The target is the KH domain of ribonuclease Y from Mycoplasma pneumoniae.

Target sequence: SASFTVIESDFRKLNGVGGINKKLLIEKLRIEDIIFTNIDKKYYEVQILSDSPVKVQKTVLTIRNILIND

Starting antibody Fv, with heavy and light chains each numbered sequentially: VH: QVQLQQPGAELVKPGASVKLSCKASGYTFTDYTMHWVKQRPGRGLEWIGRIDPENGKTAYNEKFKSKATLQVDKPSSTAYMQLSSLTSEDSAVYYCARPSDDGRIGLLYWGQGTTLTVSS VL: QAVVTQESALTTSPGETVTLTCRSSTGAVILPGQVNWVQEKPDHLFTGLIGGIKYRAPGVPARFSGSLIGDKAALTITGGQTEDEAIYFCALLEVNYWVFGGGTKLTVL

In silico complex, binder last:
């Protein structure tokens, strides 16, 4: 698994309305879950749940590409 | 417009405690977290912790959990950091800092710093 | 704790482009929102410059830009000027807290 923090605007992009983008990511990447937790005002903790280190790394890189190509 | 006012210097003796202040103006104090940063020559910058003035919720760098206590006074729009059991290692410049309005810049506005000297 | 590494010093000339870099000792992938660039000018005058890769602070000139290159965050000054001489810190957001690099002293000759 992996855990990291993103700003609120990045959380909104990754989660999508009603969590739709999050659900699509989980299905595409074949991971167990992505958990978003508000930690203060403008920041969210992101937890990627998978027992596969390869899938975890691929998920992080996919997220990076999504956020860069905004 | 946003200003974070800190006293320029504090001189204290080893073993004592000190309470450093950061008076905020130009914005709604409770809308933004306040961060504290330590600077020693040759040691760079160290993030000490943050406090949410709305609810008092804090987070600390593990190195500072037993040294620093963050507090706020809402009526005066002032953040405080208390440093306990002072030693020469605590001699440093201490800054308060606030994020941008949208949080995209986490440490945008900085106070001018308080130089703390711990000396016998 | 992770160590954040920056060049200790760089020298450039007016009009030249210079790039400062920042990476974590863990080798972790850096996300845009995890990077902050802070400028220190004499004496102890700190201000935020850039959040992420594109969010410049109010009043920061367009010659300052951020990017992510491989496992590093980068600050590029395109057409540097003498007033850009300063110490530049990156800060990386690691689980709930900021970790600062050692700072890069930029000299403009």

Every structure here, and every gain, loss or tie in binding, is computed rather than measured.

Round 1 tries heavy Arg104→Ser + light Leu31→Ala. The arginine, in CDR-H3, rests against target Ile7, and the leucine, in CDR-L1, against target Phe4, Ile63 and Arg64. Introducing the pair decreases predicted affinity. No reliable bound structure emerges, but both new side chains are short and probably give up useful packing.

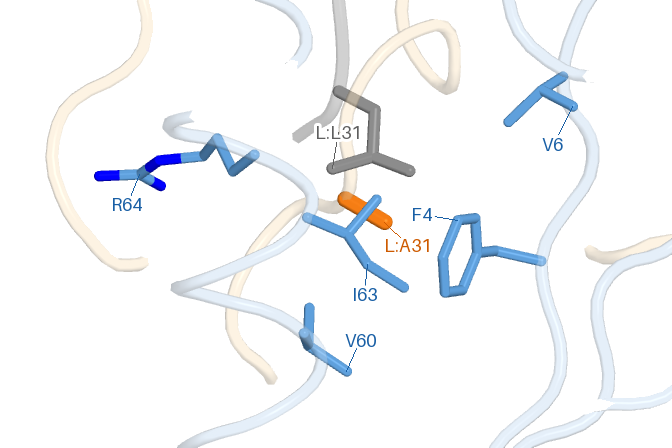
Light Leu31→Ala near target Phe4, Ile63 and Arg64, with the old side chain gray, the new one orange and target residues blue. Dashes in these pictures mark polar contacts in a single prediction; some don't hold up in repeat predictions, and the text doesn't count them.

Round 2 tries light Pro32→Phe + Lys54→Arg + Glu94→Tyr + Asn96→Arg. The proline lies against target Leu67 and Ile68, while the others make little or no contact. If you make these changes, predicted binding stays about where it was. Light Arg96 forms a salt bridge with target Glu45, and light Arg54 hydrogen-bonds to the backbone of target Ile68. However, light Phe32 only grazes the target and light Val29 loses packing, so gains and losses may cancel.

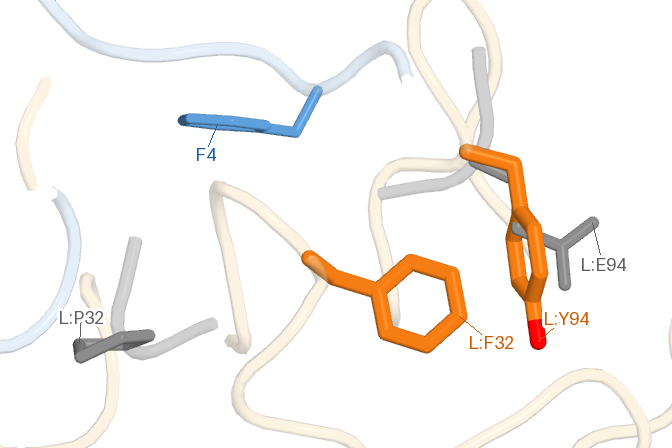
Light Pro32→Phe + Glu94→Tyr with target Phe4, the old binder overlaid on the new pose.

Round 3 tries light Ile30→Leu + Gln34→Tyr, both in CDR-L1. The isoleucine brushes target Arg64, and the glutamine hydrogen-bonds to the backbone of target Thr5. The variant shows essentially unchanged predicted binding. Light Leu30 bonds to target Arg64 through its backbone, and the tyrosine lies along the target strand from Thr5 to Ile7, hydrogen-bonding to Ile7 and Asp10. Light Val29 and Leu31 lose packing on the target helix, perhaps offsetting this.

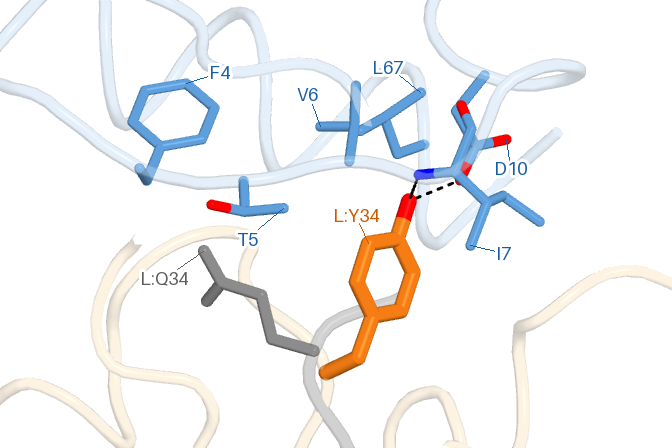
Light Gln34→Tyr beside target Thr5, Val6, Ile7 and Asp10.

Round 4 tries heavy Thr33→Ile + Arg50→Pro + Lys57→Ser + light Asn96→Gly. Heavy Arg50, in CDR-H2, makes a salt bridge with target Asp40, and the others touch the target only lightly. The model treats this variant as a compromised binder and cannot place it with confidence. Proline is a natural suspect, since it removes the charge and may distort the binder's backbone.

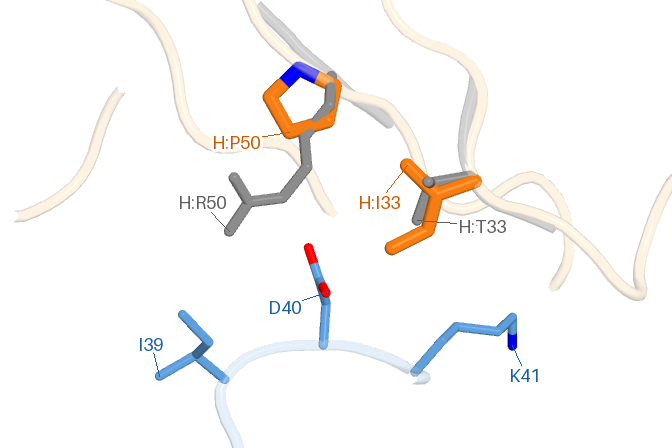
Heavy Thr33→Ile + Arg50→Pro overlaid on the earlier pose, near target Ile39, Asp40 and Lys41.

Round 5 tries light Val29→Leu + Trp98→Met. The valine sits against Val60, Leu61 and Arg64 on the target helix, and the tryptophan skims target Tyr43. This form is predicted to perform on a par with the best design so far, still the starting one. The leucine keeps packing on target Leu61 and Arg64, and the methionine is as peripheral as the tryptophan, so these look like equivalent hydrophobic swaps.

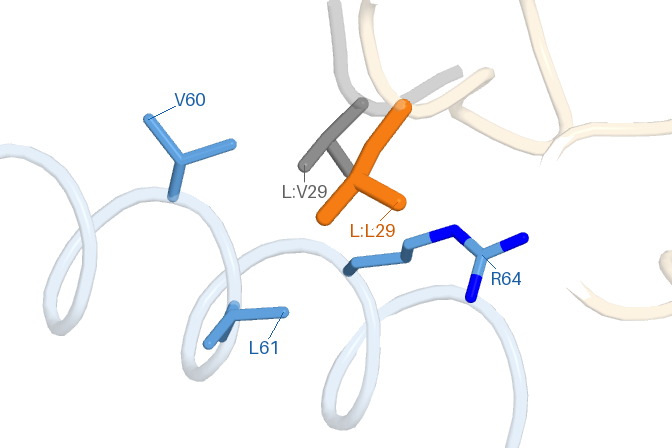
Light Val29→Leu beside target Val60, Leu61 and Arg64.

Round 6 tries light Val29→Gln + Pro32→Leu + Gly33→Tyr + Ile53→Trp. The valine, proline and isoleucine all lie against the target helix, and the glycine is near target Ile7 and Asp10. Introducing them leaves predicted affinity about the same. The tryptophan takes over the packing on target Ile68, while the other three make no lasting contact. The original packing by light Val29 and Pro32 seems dispensable.

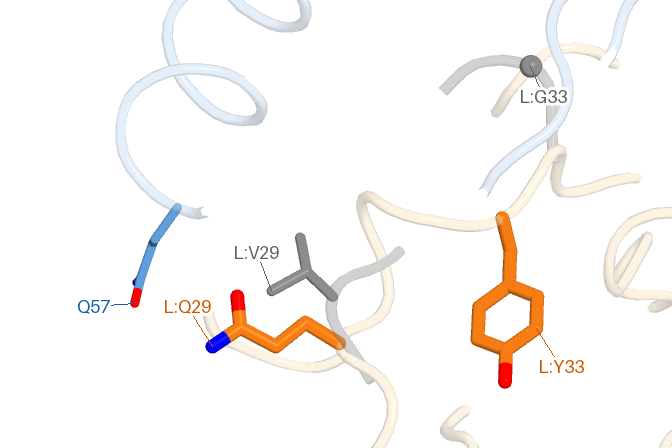
Light Val29→Gln + Gly33→Tyr with target Gln57, the old binder overlaid on the new pose.

Round 7 tries heavy Arg104→Phe + Gly106→Glu + light Gly33→Tyr + Tyr55→His. The arginine covers target Ile7, and the others make glancing contacts, heavy Gly106 with target Tyr43. With these changes, predicted binding goes down sharply, and no dependable pose results. Light Tyr33 was tolerated in round 6, so suspicion falls more on CDR-H3, which loses a positive charge and gains a negative one.

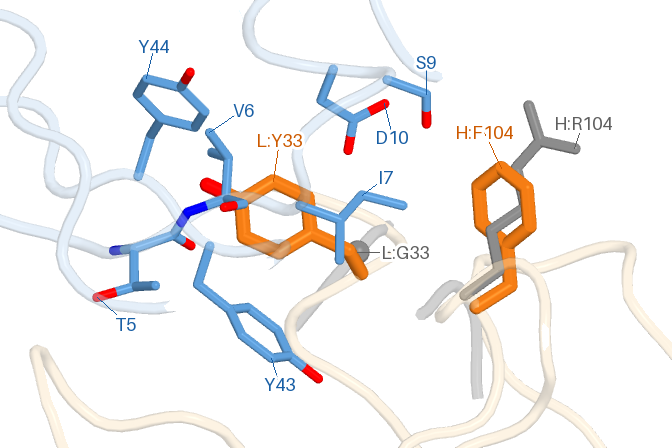
Light Gly33→Tyr + heavy Arg104→Phe overlaid on the earlier pose, near target Ile7, Asp10 and Tyr43.

Round 8 tries heavy Gly103→Phe + light Pro32→Gly. The glycine sits close to target Ile7, Lys42 and Tyr43, and the proline against target Leu67 and Ile68. The variant shows greatly reduced predicted binding, with no trustworthy structure. Other replacements of the proline were tolerated, so the likelier problem is a bulky ring where CDR-H3 may have little room.

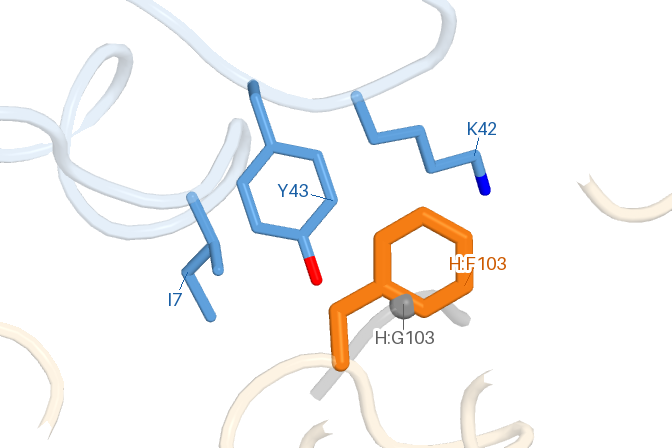
Heavy Gly103→Phe beside target Ile7, Lys42 and Tyr43.

Round 9 tries heavy Arg50→Lys + Arg104→Asn + Gly106→Leu + light Asn96→Val. The arginines engage target Asp40 and Ile7 respectively, and the other two are marginal. In the model, the variant is a badly compromised binder with no settled pose. Lysine keeps the charge but lacks arginine's flat, multiply hydrogen-bonding tip. That may matter, although the two CDR-H3 changes could equally be responsible.

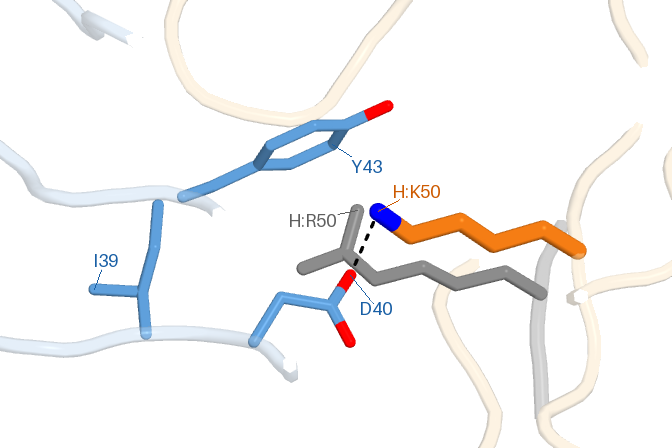
Heavy Arg50→Lys beside target Ile39, Asp40 and Tyr43.

Round 10 tries heavy Thr30→Asp + Lys57→Val + light Val29→Asp + Gln34→Met. The heavy residues graze target Lys41 and Ile39, the valine rests on the target helix, and the glutamine bonds to target Thr5. This form is expected to perform about as well as the best design so far. Light Asp29 trades packing for a salt bridge with target Arg64, and heavy Asp30 bonds to target Lys41 through its backbone. The methionine cannot keep the glutamine's hydrogen bond, so the exchange may come out even.

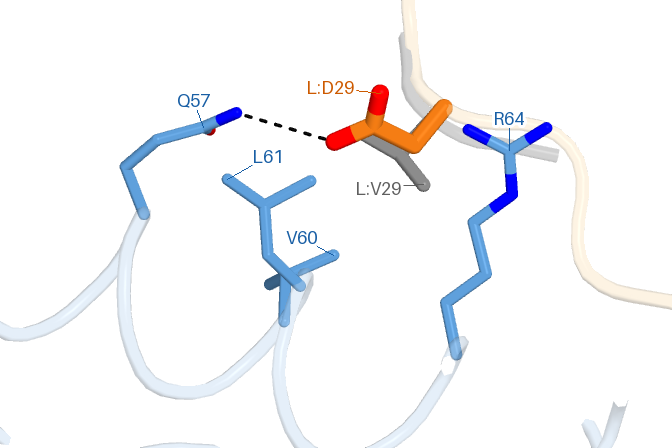
Light Val29→Asp beside target Val60, Leu61 and Arg64.

Round 11 tries heavy Thr33→Ser + light Ile30→Leu. The threonine, in CDR-H1, only brushes target Asp40 and Lys41, as the isoleucine does target Arg64. Introducing the pair greatly increases predicted affinity, and both changes are carried forward. The serine hydrogen-bonds to target Asp40, and the leucine's backbone to target Arg64. Heavy Asp101 gains a backbone bond to target Lys42, while light Gln34 loses its bond to target Thr5. Shedding threonine's methyl group may let the hydroxyl reach the carboxylate. The leucine was also in the neutral round 3, which hints at the serine, but neither is tested alone.

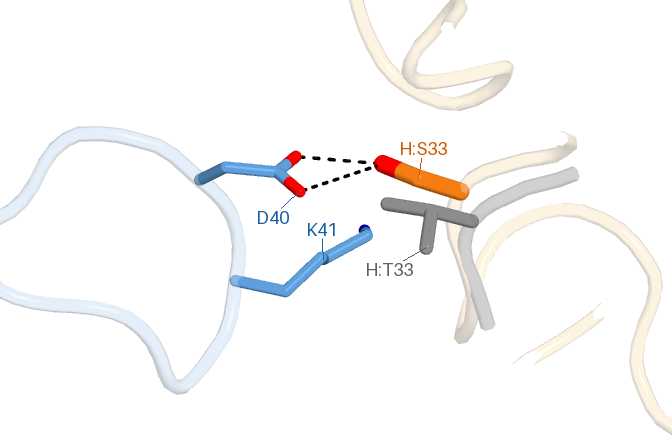
Heavy Thr33→Ser beside target Asp40 and Lys41.

Round 12 tries light Leu30→Asn + Pro32→Gly + Tyr55→His + Glu94→Tyr. The leucine has its backbone bond to target Arg64, the proline lies on target Leu67 and Ile68, and the others contribute little contact. If you make these changes, predicted binding goes up, and all four are kept. The new residues hardly touch the target, and light Val29 leaves the helix. Elsewhere, heavy Arg104 forms a salt bridge with target Asp10, light Gln34 regains target Thr5, and light Lys54 bonds to the backbone of target Ile68. The benefit seems indirect, perhaps from a more flexible CDR-L1 letting the binder resettle.

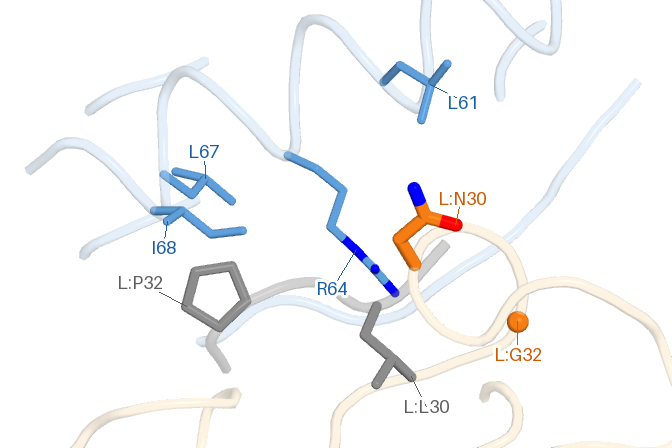
Light Leu30→Asn + Pro32→Gly near target Leu61, Arg64, Leu67 and Ile68.

Round 13 tries heavy Asp52→Asn + Arg104→Tyr + light Gln34→Tyr + Leu93→Arg. The aspartate pairs with target Lys41, despite lying near the like-charged target Asp40. The arginine pairs with target Asp10, and both light residues contact target Thr5. The variant shows far weaker predicted binding than the new best design. The asparagine hydrogen-bonds to target Asp40, both tyrosines do so to target Asp10, and light Arg93 lies on target Thr5 and Tyr43. Two salt bridges are gone, however, and neutral hydrogen bonds may be poor substitutes.

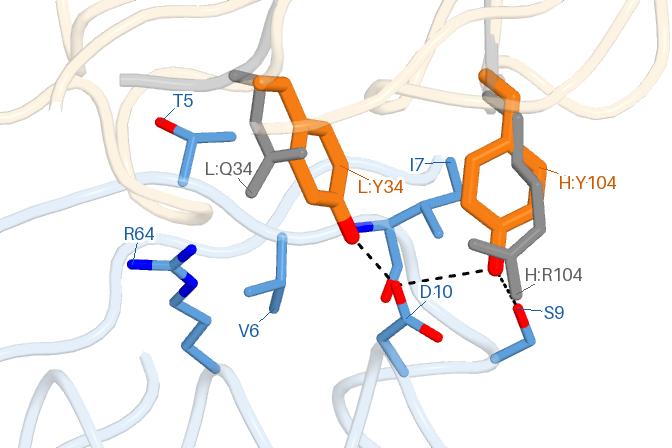
Light Gln34→Tyr + heavy Arg104→Tyr near target Ile7, Ser9 and Asp10.

Round 14 tries heavy Tyr32→Asp + light Val29→Leu + Leu31→Tyr + Asn96→Ala. Only light Leu31, on target Val60, has a firm contact. The variant is modelled as a compromised binder. Heavy Asp32 gains a salt bridge with target Lys42, but light Tyr31 merely skims the target, and light Gln34 loses its bond to target Thr5. The larger ring may fit poorly and unsettle CDR-L1.

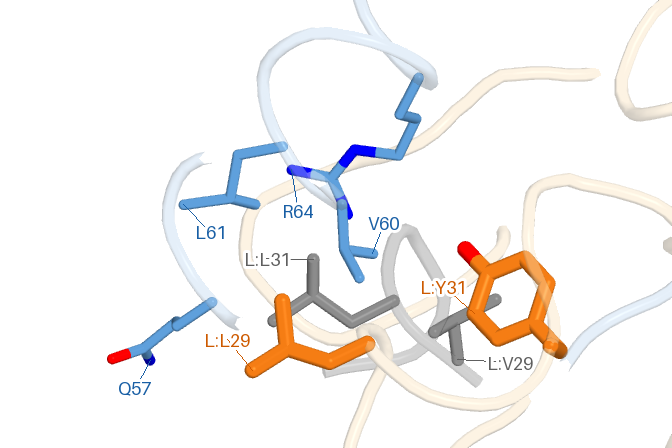
Light Leu31→Tyr + Val29→Leu near target Val60, Leu61 and Arg64, the old binder overlaid on the new pose.

Round 15 tries heavy Ile105→Ser + light Gln34→Arg. The isoleucine grazes target Tyr43, and the glutamine holds the backbone of target Thr5. This form is predicted to perform far worse than the best design so far, and its pose is uncertain. Uncharged replacements of the glutamine were tolerated in rounds 3 and 10, so arginine's charge may be unwelcome. Alternatively, the isoleucine may support the shape of CDR-H3.

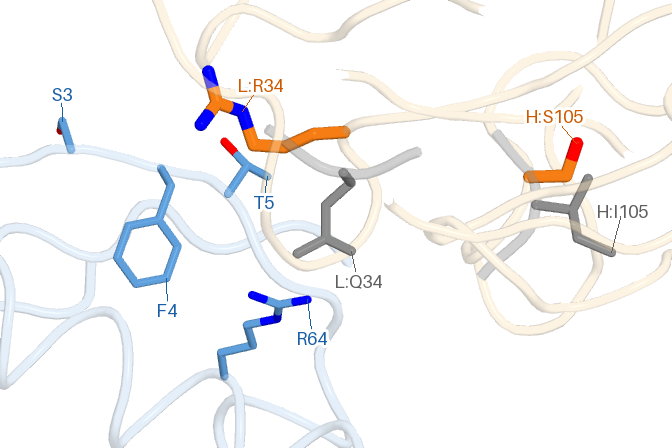
Light Gln34→Arg + heavy Ile105→Ser with target Ser3, Phe4, Thr5 and Arg64.

Round 16 tries heavy Ser33→Thr + Asp52→Asn + Arg104→Tyr + Leu107→Phe. The first three bond to target Asp40, Lys41 and Asp10 respectively, and the leucine has no stable contact. Introducing them sharply decreases predicted affinity and leaves no credible pose. The variant shares two charge removals with round 13 and also undoes the serine, so it probably weakens several polar contacts at once.

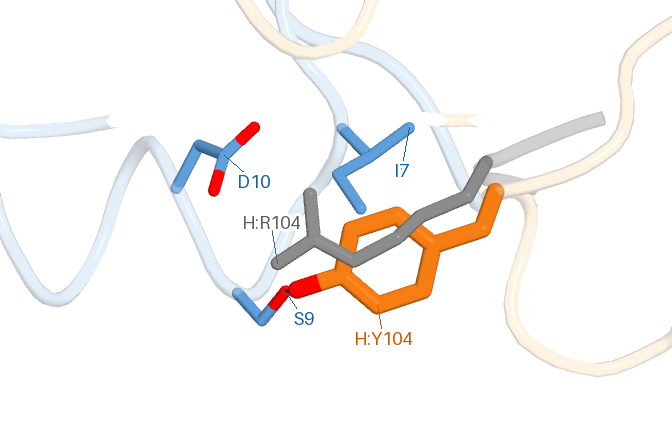
Heavy Arg104→Tyr beside target Ile7, Ser9 and Asp10.

Round 17 tries heavy Asp52→Lys + Arg104→Tyr + light Leu31→Val + Asn96→Val. The heavy residues form salt bridges with target Lys41 and Asp10, the leucine rests on target Val60, and the asparagine brushes target Ile39. With these changes, predicted binding goes down steeply, and the binder cannot be placed reliably. Both bridges lose their binder charge, and the new lysine would probably repel target Lys41.

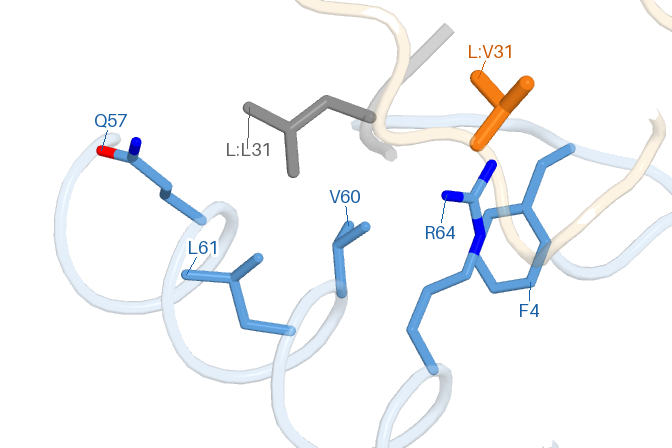
Light Leu31→Val overlaid on the earlier pose, near target Phe4, Val60 and Arg64.

Round 18 tries heavy Tyr32→Asn + Asp102→Pro + Arg104→Ser + Gly106→Ser. The arginine engages target Ile7 and Asp10, while the others lightly touch the target around Lys41 to Tyr43. The variant shows greatly reduced predicted binding, without a convincing pose. Serine offers neither arginine's reach nor its charge, and proline may reshape CDR-H3.

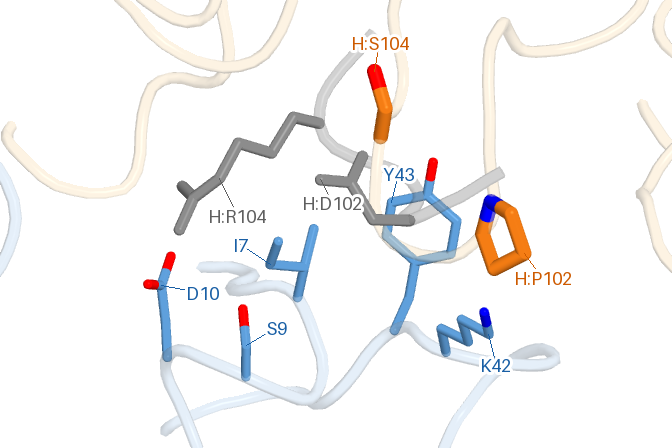
Heavy Arg104→Ser + Asp102→Pro overlaid on the earlier pose, near target Ile7, Asp10 and Lys42.

The best design overall comes from round 12 and carries heavy Thr33→Ser + light Ile30→Asn + Pro32→Gly + Tyr55→His + Glu94→Tyr. It is predicted to bind far better than the starting design, although its modelled interface is only moderately certain.

Final sequence: VH: QVQLQQPGAELVKPGASVKLSCKASGYTFTDYSMHWVKQRPGRGLEWIGRIDPENGKTAYNEKFKSKATLQVDKPSSTAYMQLSSLTSEDSAVYYCARPSDDGRIGLLYWGQGTTLTVSS VL: QAVVTQESALTTSPGETVTLTCRSSTGAVNLGGQVNWVQEKPDHLFTGLIGGIKHRAPGVPARFSGSLIGDKAALTITGGQTEDEAIYFCALLYVNYWVFGGGTKLTVL

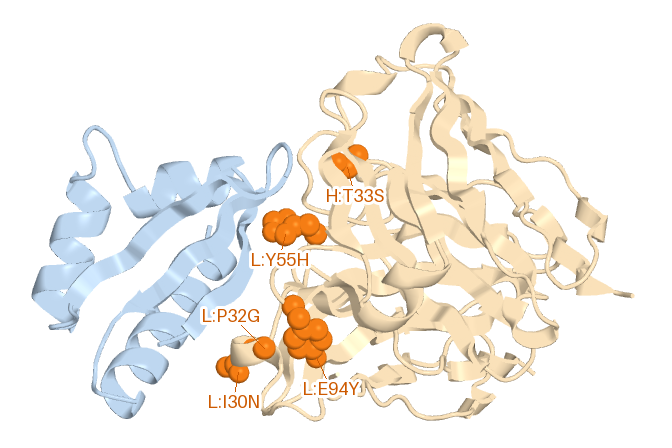
The final complex, with the target pale blue, the binder pale orange and side chains that differ from the start as orange spheres.

For this target, the predictions favor a heavy chain that complements its exposed charges. Target Asp40 takes arginine at heavy 50 and a small hydroxyl side chain at heavy 33. Target Lys41 takes the acidic heavy Asp52 and Glu54. Heavy Arg104 lies over target Ile7 and pairs with target Asp10, while the backbone at heavy 101 and 103 bonds to target Lys42 and Tyr43.

On the light chain, the predictions favor moderate-sized hydrophobic side chains: Leu31 on target Val60, Ile53 on target Ile68, and Leu93 and Val95 on the target strand around Thr5. Light Gln34 and Lys54 add hydrogen bonds to the target backbone. Light 29, 30 and 32 need not grip the helix, and the best design has asparagine and glycine at the latter two.

The predictions argue against replacing heavy Arg50, Asp52, Arg104 or light Leu31, enlarging the CDR-H3 glycines, or putting arginine at light 34. Every variant that does so fares worse, but always with other changes present, so the individual blame remains an inference.